The target was a putative restriction endonuclease domain-containing protein.

Target sequence: MLENIATSSGVSPLPSVESEDETAMPSLNHSYICLQILKQLISNETIEPLPELTLDIANGLTPGISIFPKAKIQSNPFRDILRFQERPILAIEVVSSSQIIQEMLQKATQLVNEGVKVVWTVEPYSRTVFVTTQNGETLFHEELIENEGIQVDFSKFFPKKIN

Starting minibinder sequence: MSESERALLERLTALLSEVIDDPEQAEHLAHVIIAYFQSRTPGGDYTDEIKEYVRDFVANKLAN

A model of the two together, with the target as the first chain:
Amino acid sequence: MLENIATSSGVSPLPSVESEDETAMPSLNHSYICLQILKQLISNETIEPLPELTLDIANGLTPGISIFPKAKIQSNPFRDILRFQERPILAIEVVSSSQIIQEMLQKATQLVNEGVKVVWTVEPYSRTVFVTTQNGETLFHEELIENEGIQVDFSKFFPKKIN
Amino acid sequence: MSESERALLERLTALLSEVIDDPEQAEHLAHVIIAYFQSRTPGGDYTDEIKEYVRDFVANKLAN
């Protein structure tokens, strides 16, 4: 016989609002780098780069930027979508200083397994980008990256030292 | 961090410092490269592969 009696108060703690870990709260560097990436992407009329879009993957993975063919994106102010079901061509994750790179690379693999064609994991302090596909991961440092016809020049955000 | 991992980190940082002026960035990049190789096959020994990767990276930057 399992005990079925609640306390007389009947009040359980509210479901804990376990926020996403610190990775769900963008820092200055996260936001700044996302902006620099978007500024390079906005002239490409074939794509729609969407910042901070929650995808219907796992418990709501939210890449810093999710990039779709423009035809797949139609905003409707009268019908909002909280967890977007289409998979981006390219997802870009920017690592904050408090995040563990191995966890971010595990998320990149998860995104690829869920149908994202390529994931860029940007580490701003070292100025590196991991490119994850179904074929593995490749590392780039401070250079132009192109996948799926989408380009970003990562050498342009990180000013060189000036004498 | 084990002594062998510390030695690898120090060696990679020294190599990277030949082309990266900021010693903190060089050390951080060494951490990032080690983490990248470790994520590919946990528990593997990547010491020789990592050193070759970093030497090639440094050689390419010096040639340009």

All structures and effects on binding described here were computed, not measured.

The first variant combined p.Gln25Glu and p.Tyr36Phe in the binder's second helix, and predicted affinity increased. Gln25 had only grazed target Tyr125 and Arg127, whereas the negatively charged Glu25 formed a salt bridge with that arginine. Tyr36 had rested against target Glu137, and Phe36, without the hydroxyl, also reached target Phe130, Thr138 and Leu139. Elsewhere, binder Lys61 gained a hydrogen bond to target His141, while binder Leu29 left target Thr128. Either mutation could have been responsible, and both were carried into the current lead.

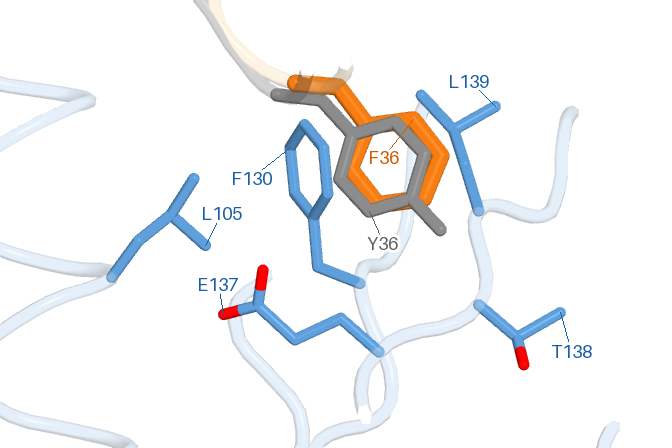
Close-up of p.Tyr36Phe, with the old side chain in gray, the new one in orange and target Leu105, Phe130, Glu137, Thr138 and Leu139 in blue. Here and below, any dashes link polar atoms that lie close in one sampled model; the text counts only contacts that most of the models share.

Adding p.His28Ala and p.Ala35Ile, both in helix 2, was predicted to improve binding. Ala28 gave up the histidine's hydrogen bond to target Glu123 but still lay against target Tyr125 and Ser126. Ala35 had scarcely reached target Gln102, whereas the larger Ile35 packed against target Ile101 and Gln102. Binder Leu29 lost contact with target Ser126. The added nonpolar packing may have outweighed these losses, although the mutations were not separated. This variant became the current lead.

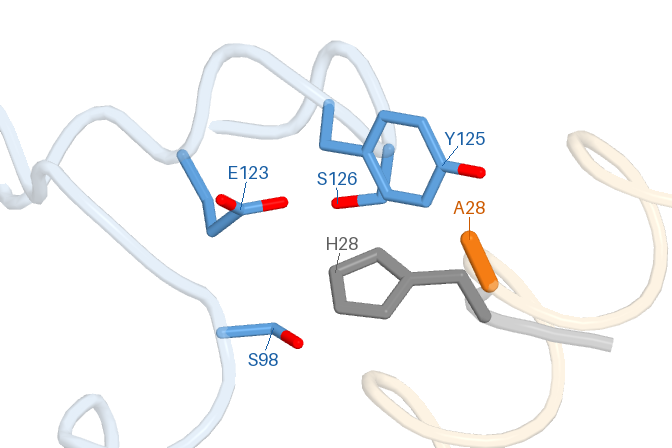
The p.His28Ala site with target Ser98, Glu123, Tyr125 and Ser126.

With p.Tyr53Phe, in helix 3, predicted affinity decreased. Tyr53 had made only marginal contact with target Leu139, and Phe53 packed against it more fully. Closer contact between nonpolar groups would usually be favorable, so the contacts did not explain the result. Tyr53 was retained.

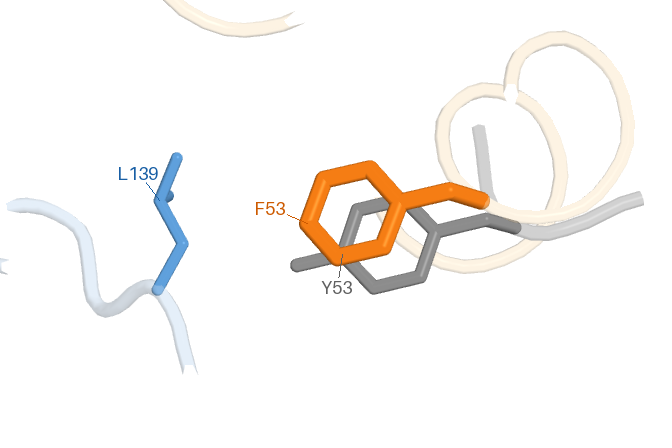
The p.Tyr53Phe site with target Leu139.

The helix 2 mutation p.Val32Leu was predicted to impair binding severely. Val32 had sat against target Ser126 and Phe130. Leu32 met target Ile101 and Glu123 instead, and binder Ala28 also lost contact with target Ser126. Valine branches next to the backbone and leucine one carbon further out, so the new side chain probably had the wrong shape for this site. The current lead kept valine.

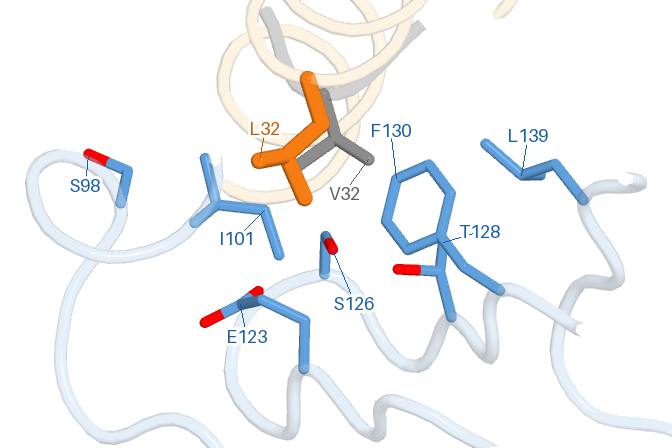
Close-up of p.Val32Leu among target residues including Ile101, Glu123, Ser126 and Phe130.

When p.Phe36Trp was introduced in helix 2, predicted affinity increased greatly. In the current lead, Phe36 had contacted target Phe130, Glu137 and Leu139. Trp36 covered these along with target Thr138, and it formed a hydrogen bond to Glu137. Further packing appeared between binder Ile20 and target His141, binder Val32 and target Glu123, and binder Ser39 and target Gln102. The indole likely suited these target strands because it offered both a broad face and a hydrogen bond donor. This variant became the current lead.

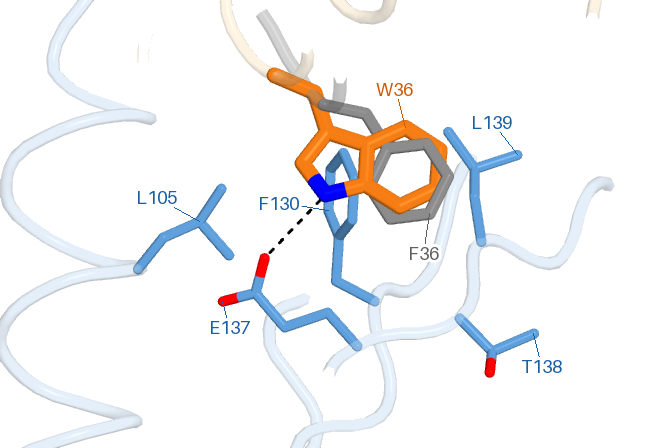
The p.Phe36Trp site with target Leu105, Phe130, Glu137, Thr138 and Leu139.

Together, p.Glu24Trp and p.Leu29Phe in helix 2 were predicted to impair binding. Glu24 had formed a salt bridge with target Lys161, whereas Trp24 found no lasting partner. Leu29 lay against target Ser126 and His141 in the current lead, and Phe29 shifted to target Thr128, Leu139 and His141. Binder Lys61 lost its packing and side-chain hydrogen bond with that histidine. Binder Glu25 bonded to it instead, but came near the similarly charged target Glu142. The missing salt bridge or this rearrangement could have been costly, and neither mutation was kept.

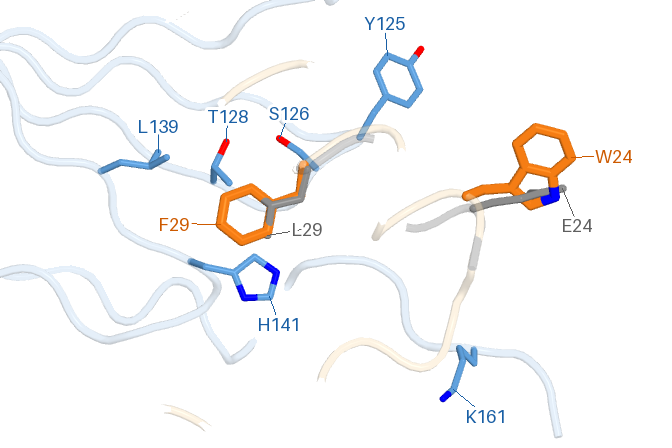
Close-up of p.Leu29Phe and p.Glu24Trp with target Tyr125, Ser126, Thr128, Leu139, His141 and Lys161.

A variant carrying p.Val32Ile and p.Ser39Ala, both in helix 2, left predicted affinity about the same. Ile32 preserved valine's contacts with target Glu123, Ser126 and Phe130 and added target Ile101, while Ala39 touched target Gln102 as serine had. Unlike leucine, isoleucine shares valine's branch near the backbone, which may explain why it was tolerated. The current lead was unchanged.

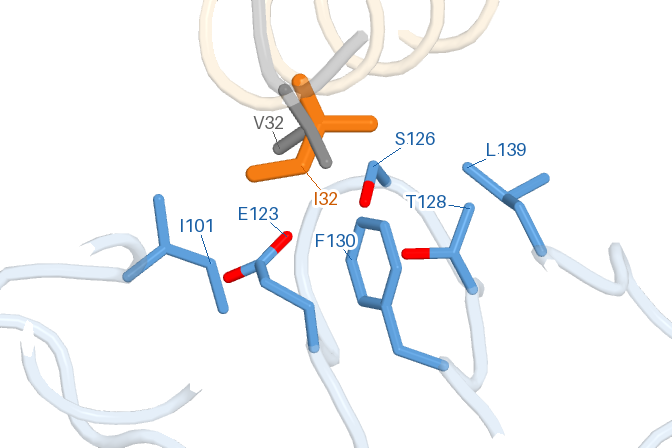
The p.Val32Ile site among target residues including Ile101, Glu123, Ser126 and Phe130.

In helix 3, p.Phe57Met was predicted to have little effect on binding. Phe57 had leaned on target His141, whereas Met57 only brushed target Leu139. Binder Lys61 lost its hydrogen bond to the backbone of target His141, and binder Glu25 approached target Glu142. Neither the aromatic contact nor that backbone bond therefore seemed essential. The mutation was not adopted.

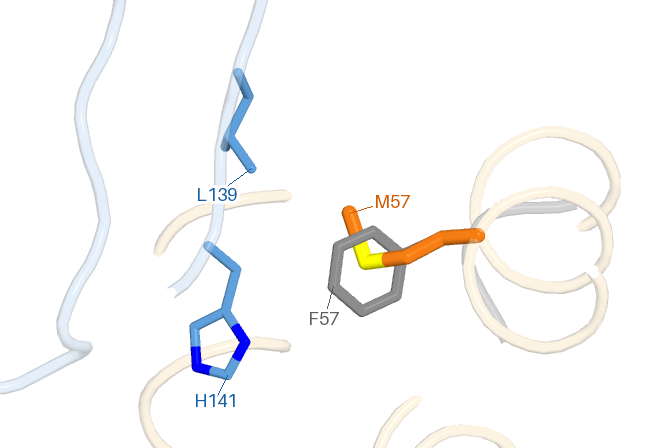
Close-up of p.Phe57Met with target Leu139 and His141.

With p.Ile33Leu in helix 2 and p.Tyr53Asn in helix 3, predicted affinity decreased sharply. Position 33 stayed at the fringe of target Leu139, and Asn53 lost the tyrosine's faint contact with the same residue. These small changes did not account for the outcome. Disturbed packing between the binder's own helices was one possibility. Both mutations were discarded.

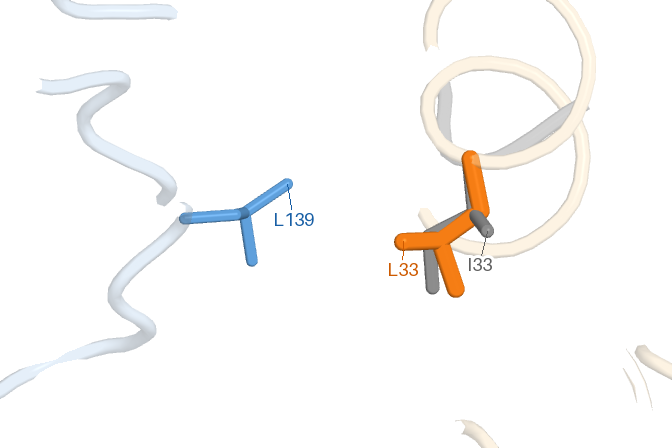
The p.Ile33Leu site with target Leu139.

On its own, p.Leu29Tyr was predicted to impair binding strongly. Like phenylalanine before it, Tyr29 left target Ser126 and packed against target Thr128, Leu139 and His141. Binder Lys61 lost all its contacts with the histidine. Binder Glu25 bonded to that residue and packed against target Arg127, but again sat near target Glu142. An aromatic ring at this helix 2 position seemed too bulky to let the neighboring polar contacts stay in place. Leu29 was kept.

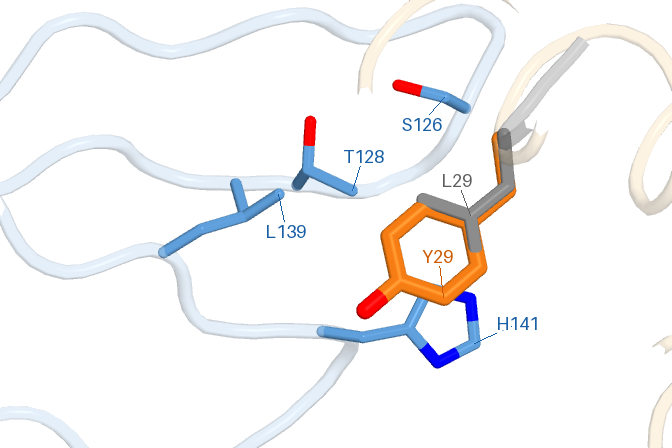
Close-up of p.Leu29Tyr with target Ser126, Thr128, Leu139 and His141.

After p.Ala28Val in helix 2, predicted affinity was essentially unchanged. Val28 contacted target Tyr125 and Ser126, as alanine had. Binder Glu25 gained packing against target Arg127, but binder Ile20 and Leu29 lost target His141, and binder Val32 lost target Ser126. The extra bulk apparently fitted without any net benefit, and the current lead kept Ala28.

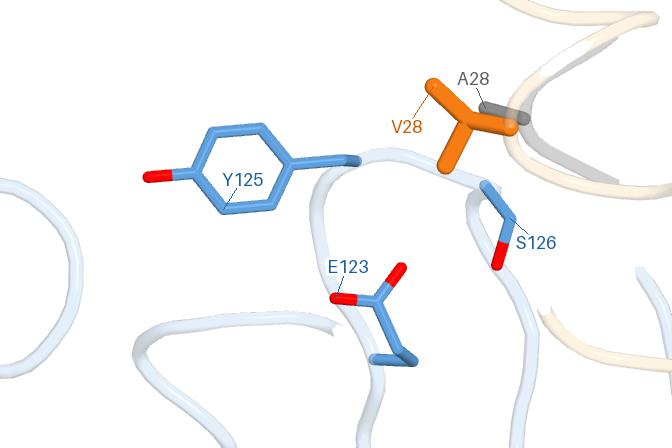
The p.Ala28Val site with target Glu123, Tyr125 and Ser126.

For p.Leu29Asn, predicted affinity decreased greatly. Asn29 stayed against target Ser126 and formed a hydrogen bond to its backbone, but no longer touched target His141. Binder Val32 and Ser39 lost target Glu123 and Gln102, respectively, and binder Glu25 neared target Glu142. The new bond probably could not repay the cost of stripping water from an amide and losing leucine's packing. Taken with the aromatic variants, this suggested a need for a medium-sized nonpolar side chain, and leucine remained.

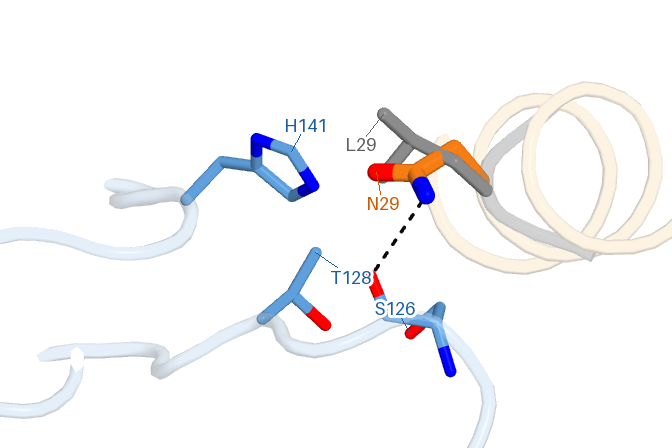
Close-up of p.Leu29Asn with target Ser126, Thr128 and His141.

Pairing p.Asp22Glu, in the loop before helix 2, with p.Lys61Glu, in helix 3, was predicted to impair binding. Asp22 had formed a salt bridge with target Lys161, which the longer Glu22 did not maintain despite having the same charge. Lys61 had packed against target His141 and hydrogen-bonded to its backbone and side chain, whereas Glu61 made no persistent contact. Either loss could have mattered, and the variant was dropped.

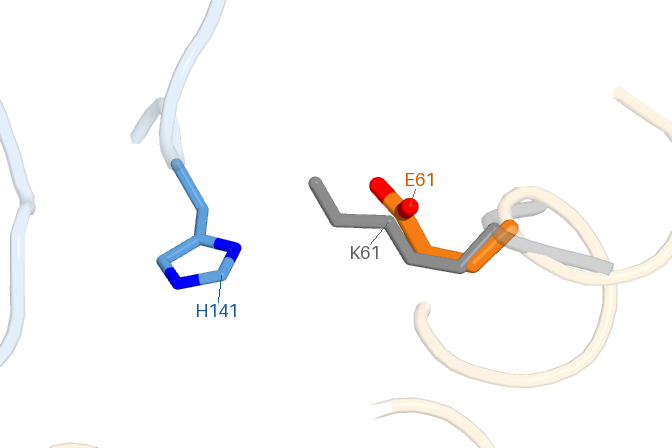
The p.Lys61Glu site with target His141.

The combination of p.Glu25Asp in helix 2 and p.Phe57Thr in helix 3 made little difference to predicted affinity. The shorter Asp25 still formed the salt bridge with target Arg127, while Thr57 lost the ring's contact with target His141. Binder Ile33 gained packing against target Leu139. Binder Ile20 and Val32 lost target His141 and Glu123, respectively, and binder Lys61 lost its bond to the histidine's backbone. The ring at position 57 again seemed dispensable, but the current lead was not replaced.

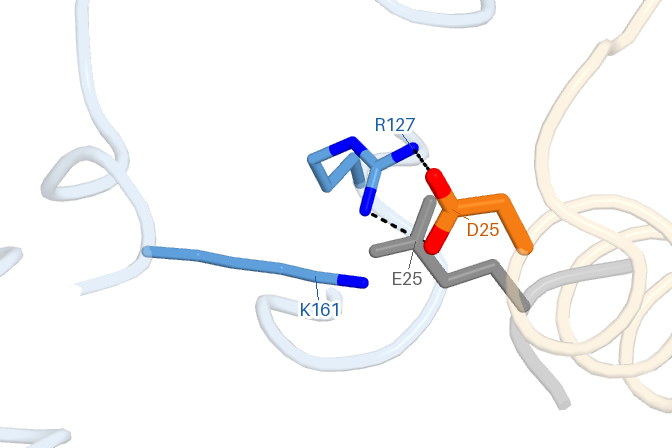
Close-up of p.Glu25Asp with target Arg127 and Lys161.

When p.Asp22Arg in the loop accompanied p.Phe57Trp in helix 3, predicted affinity decreased. Reversing the charge at position 22 removed the salt bridge with target Lys161. Trp57 contacted target Leu139 as well as His141, and binder Leu29 gained target Thr128 and Leu139. Binder Lys61 exchanged its packing and side-chain hydrogen bond with target His141 for a salt bridge with target Glu143, and binder Trp36 lost target Thr138. The new contacts apparently did not make up for the old, although neither mutation could be blamed alone. Both were dropped.

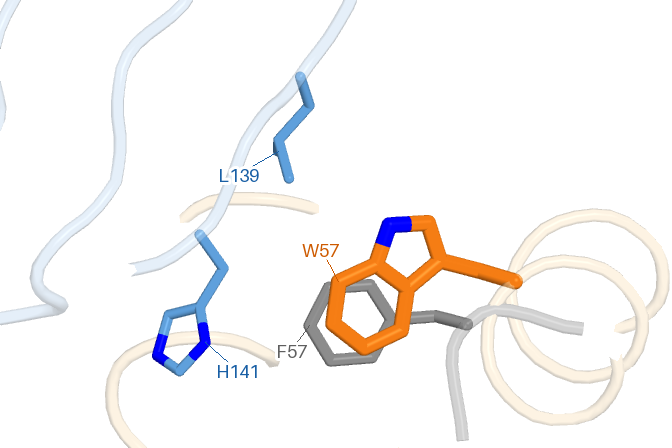
The p.Phe57Trp site with target Leu139 and His141.

A variant with p.Ile20Leu in the loop and p.Trp36Tyr in helix 2 was predicted to impair binding severely. Leu20 touched target His141 as isoleucine had. Tyr36 kept contact with target Phe130 and Glu137, including a hydrogen bond to the latter, and reached target Leu105, but lost target Thr138 and Leu139. This suggested that a hydrogen bond could not replace tryptophan's broad coverage, although the loop mutation may have contributed. Neither was kept.

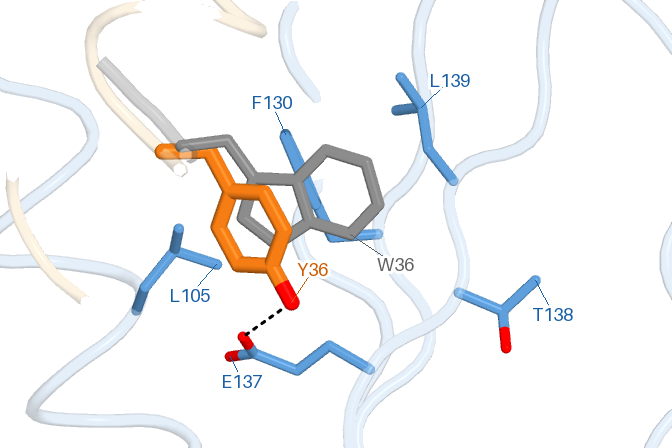
Close-up of p.Trp36Tyr with target Leu105, Phe130, Glu137, Thr138 and Leu139.

The best design overall was the variant that introduced Trp36. It differed from the start by p.Gln25Glu, p.His28Ala, p.Ala35Ile and p.Tyr36Trp. Its predicted affinity was much higher, and its interface was modelled with confidence.

Final sequence: MSESERALLERLTALLSEVIDDPEEAEALAHVIIIWFQSRTPGGDYTDEIKEYVRDFVANKLAN

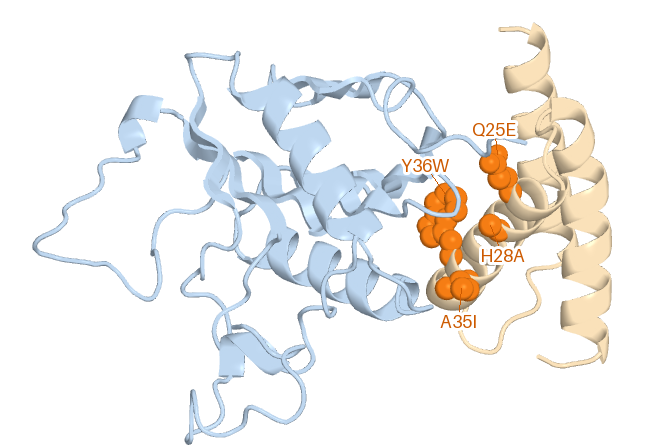
The whole final complex, with the target in pale blue, the binder in pale orange and the side chains that differ from the start as orange spheres.

Against this target, the predictions favored an interface carried mainly by binder helix 2. The clearest preference was for tryptophan at position 36, spanning target Phe130 and Glu137 to Leu139. They also favored leucine at 29 and a side chain branched near the backbone, valine or isoleucine, at 32. A small residue at 28, isoleucine at 35 and an acid at 25 facing target Arg127 fitted well, although each entered in a paired change. Around this core, the predictions appeared to favor binder Asp22 and Glu24 beside target Lys161, and binder Lys61 against the side chain of target His141. Binder position 57 tolerated smaller residues.

The predictions argued against aromatic residues or asparagine at binder position 29, leucine at 32 and smaller rings at 36. They also disfavored replacing binder Tyr53, even though it hardly touched the target.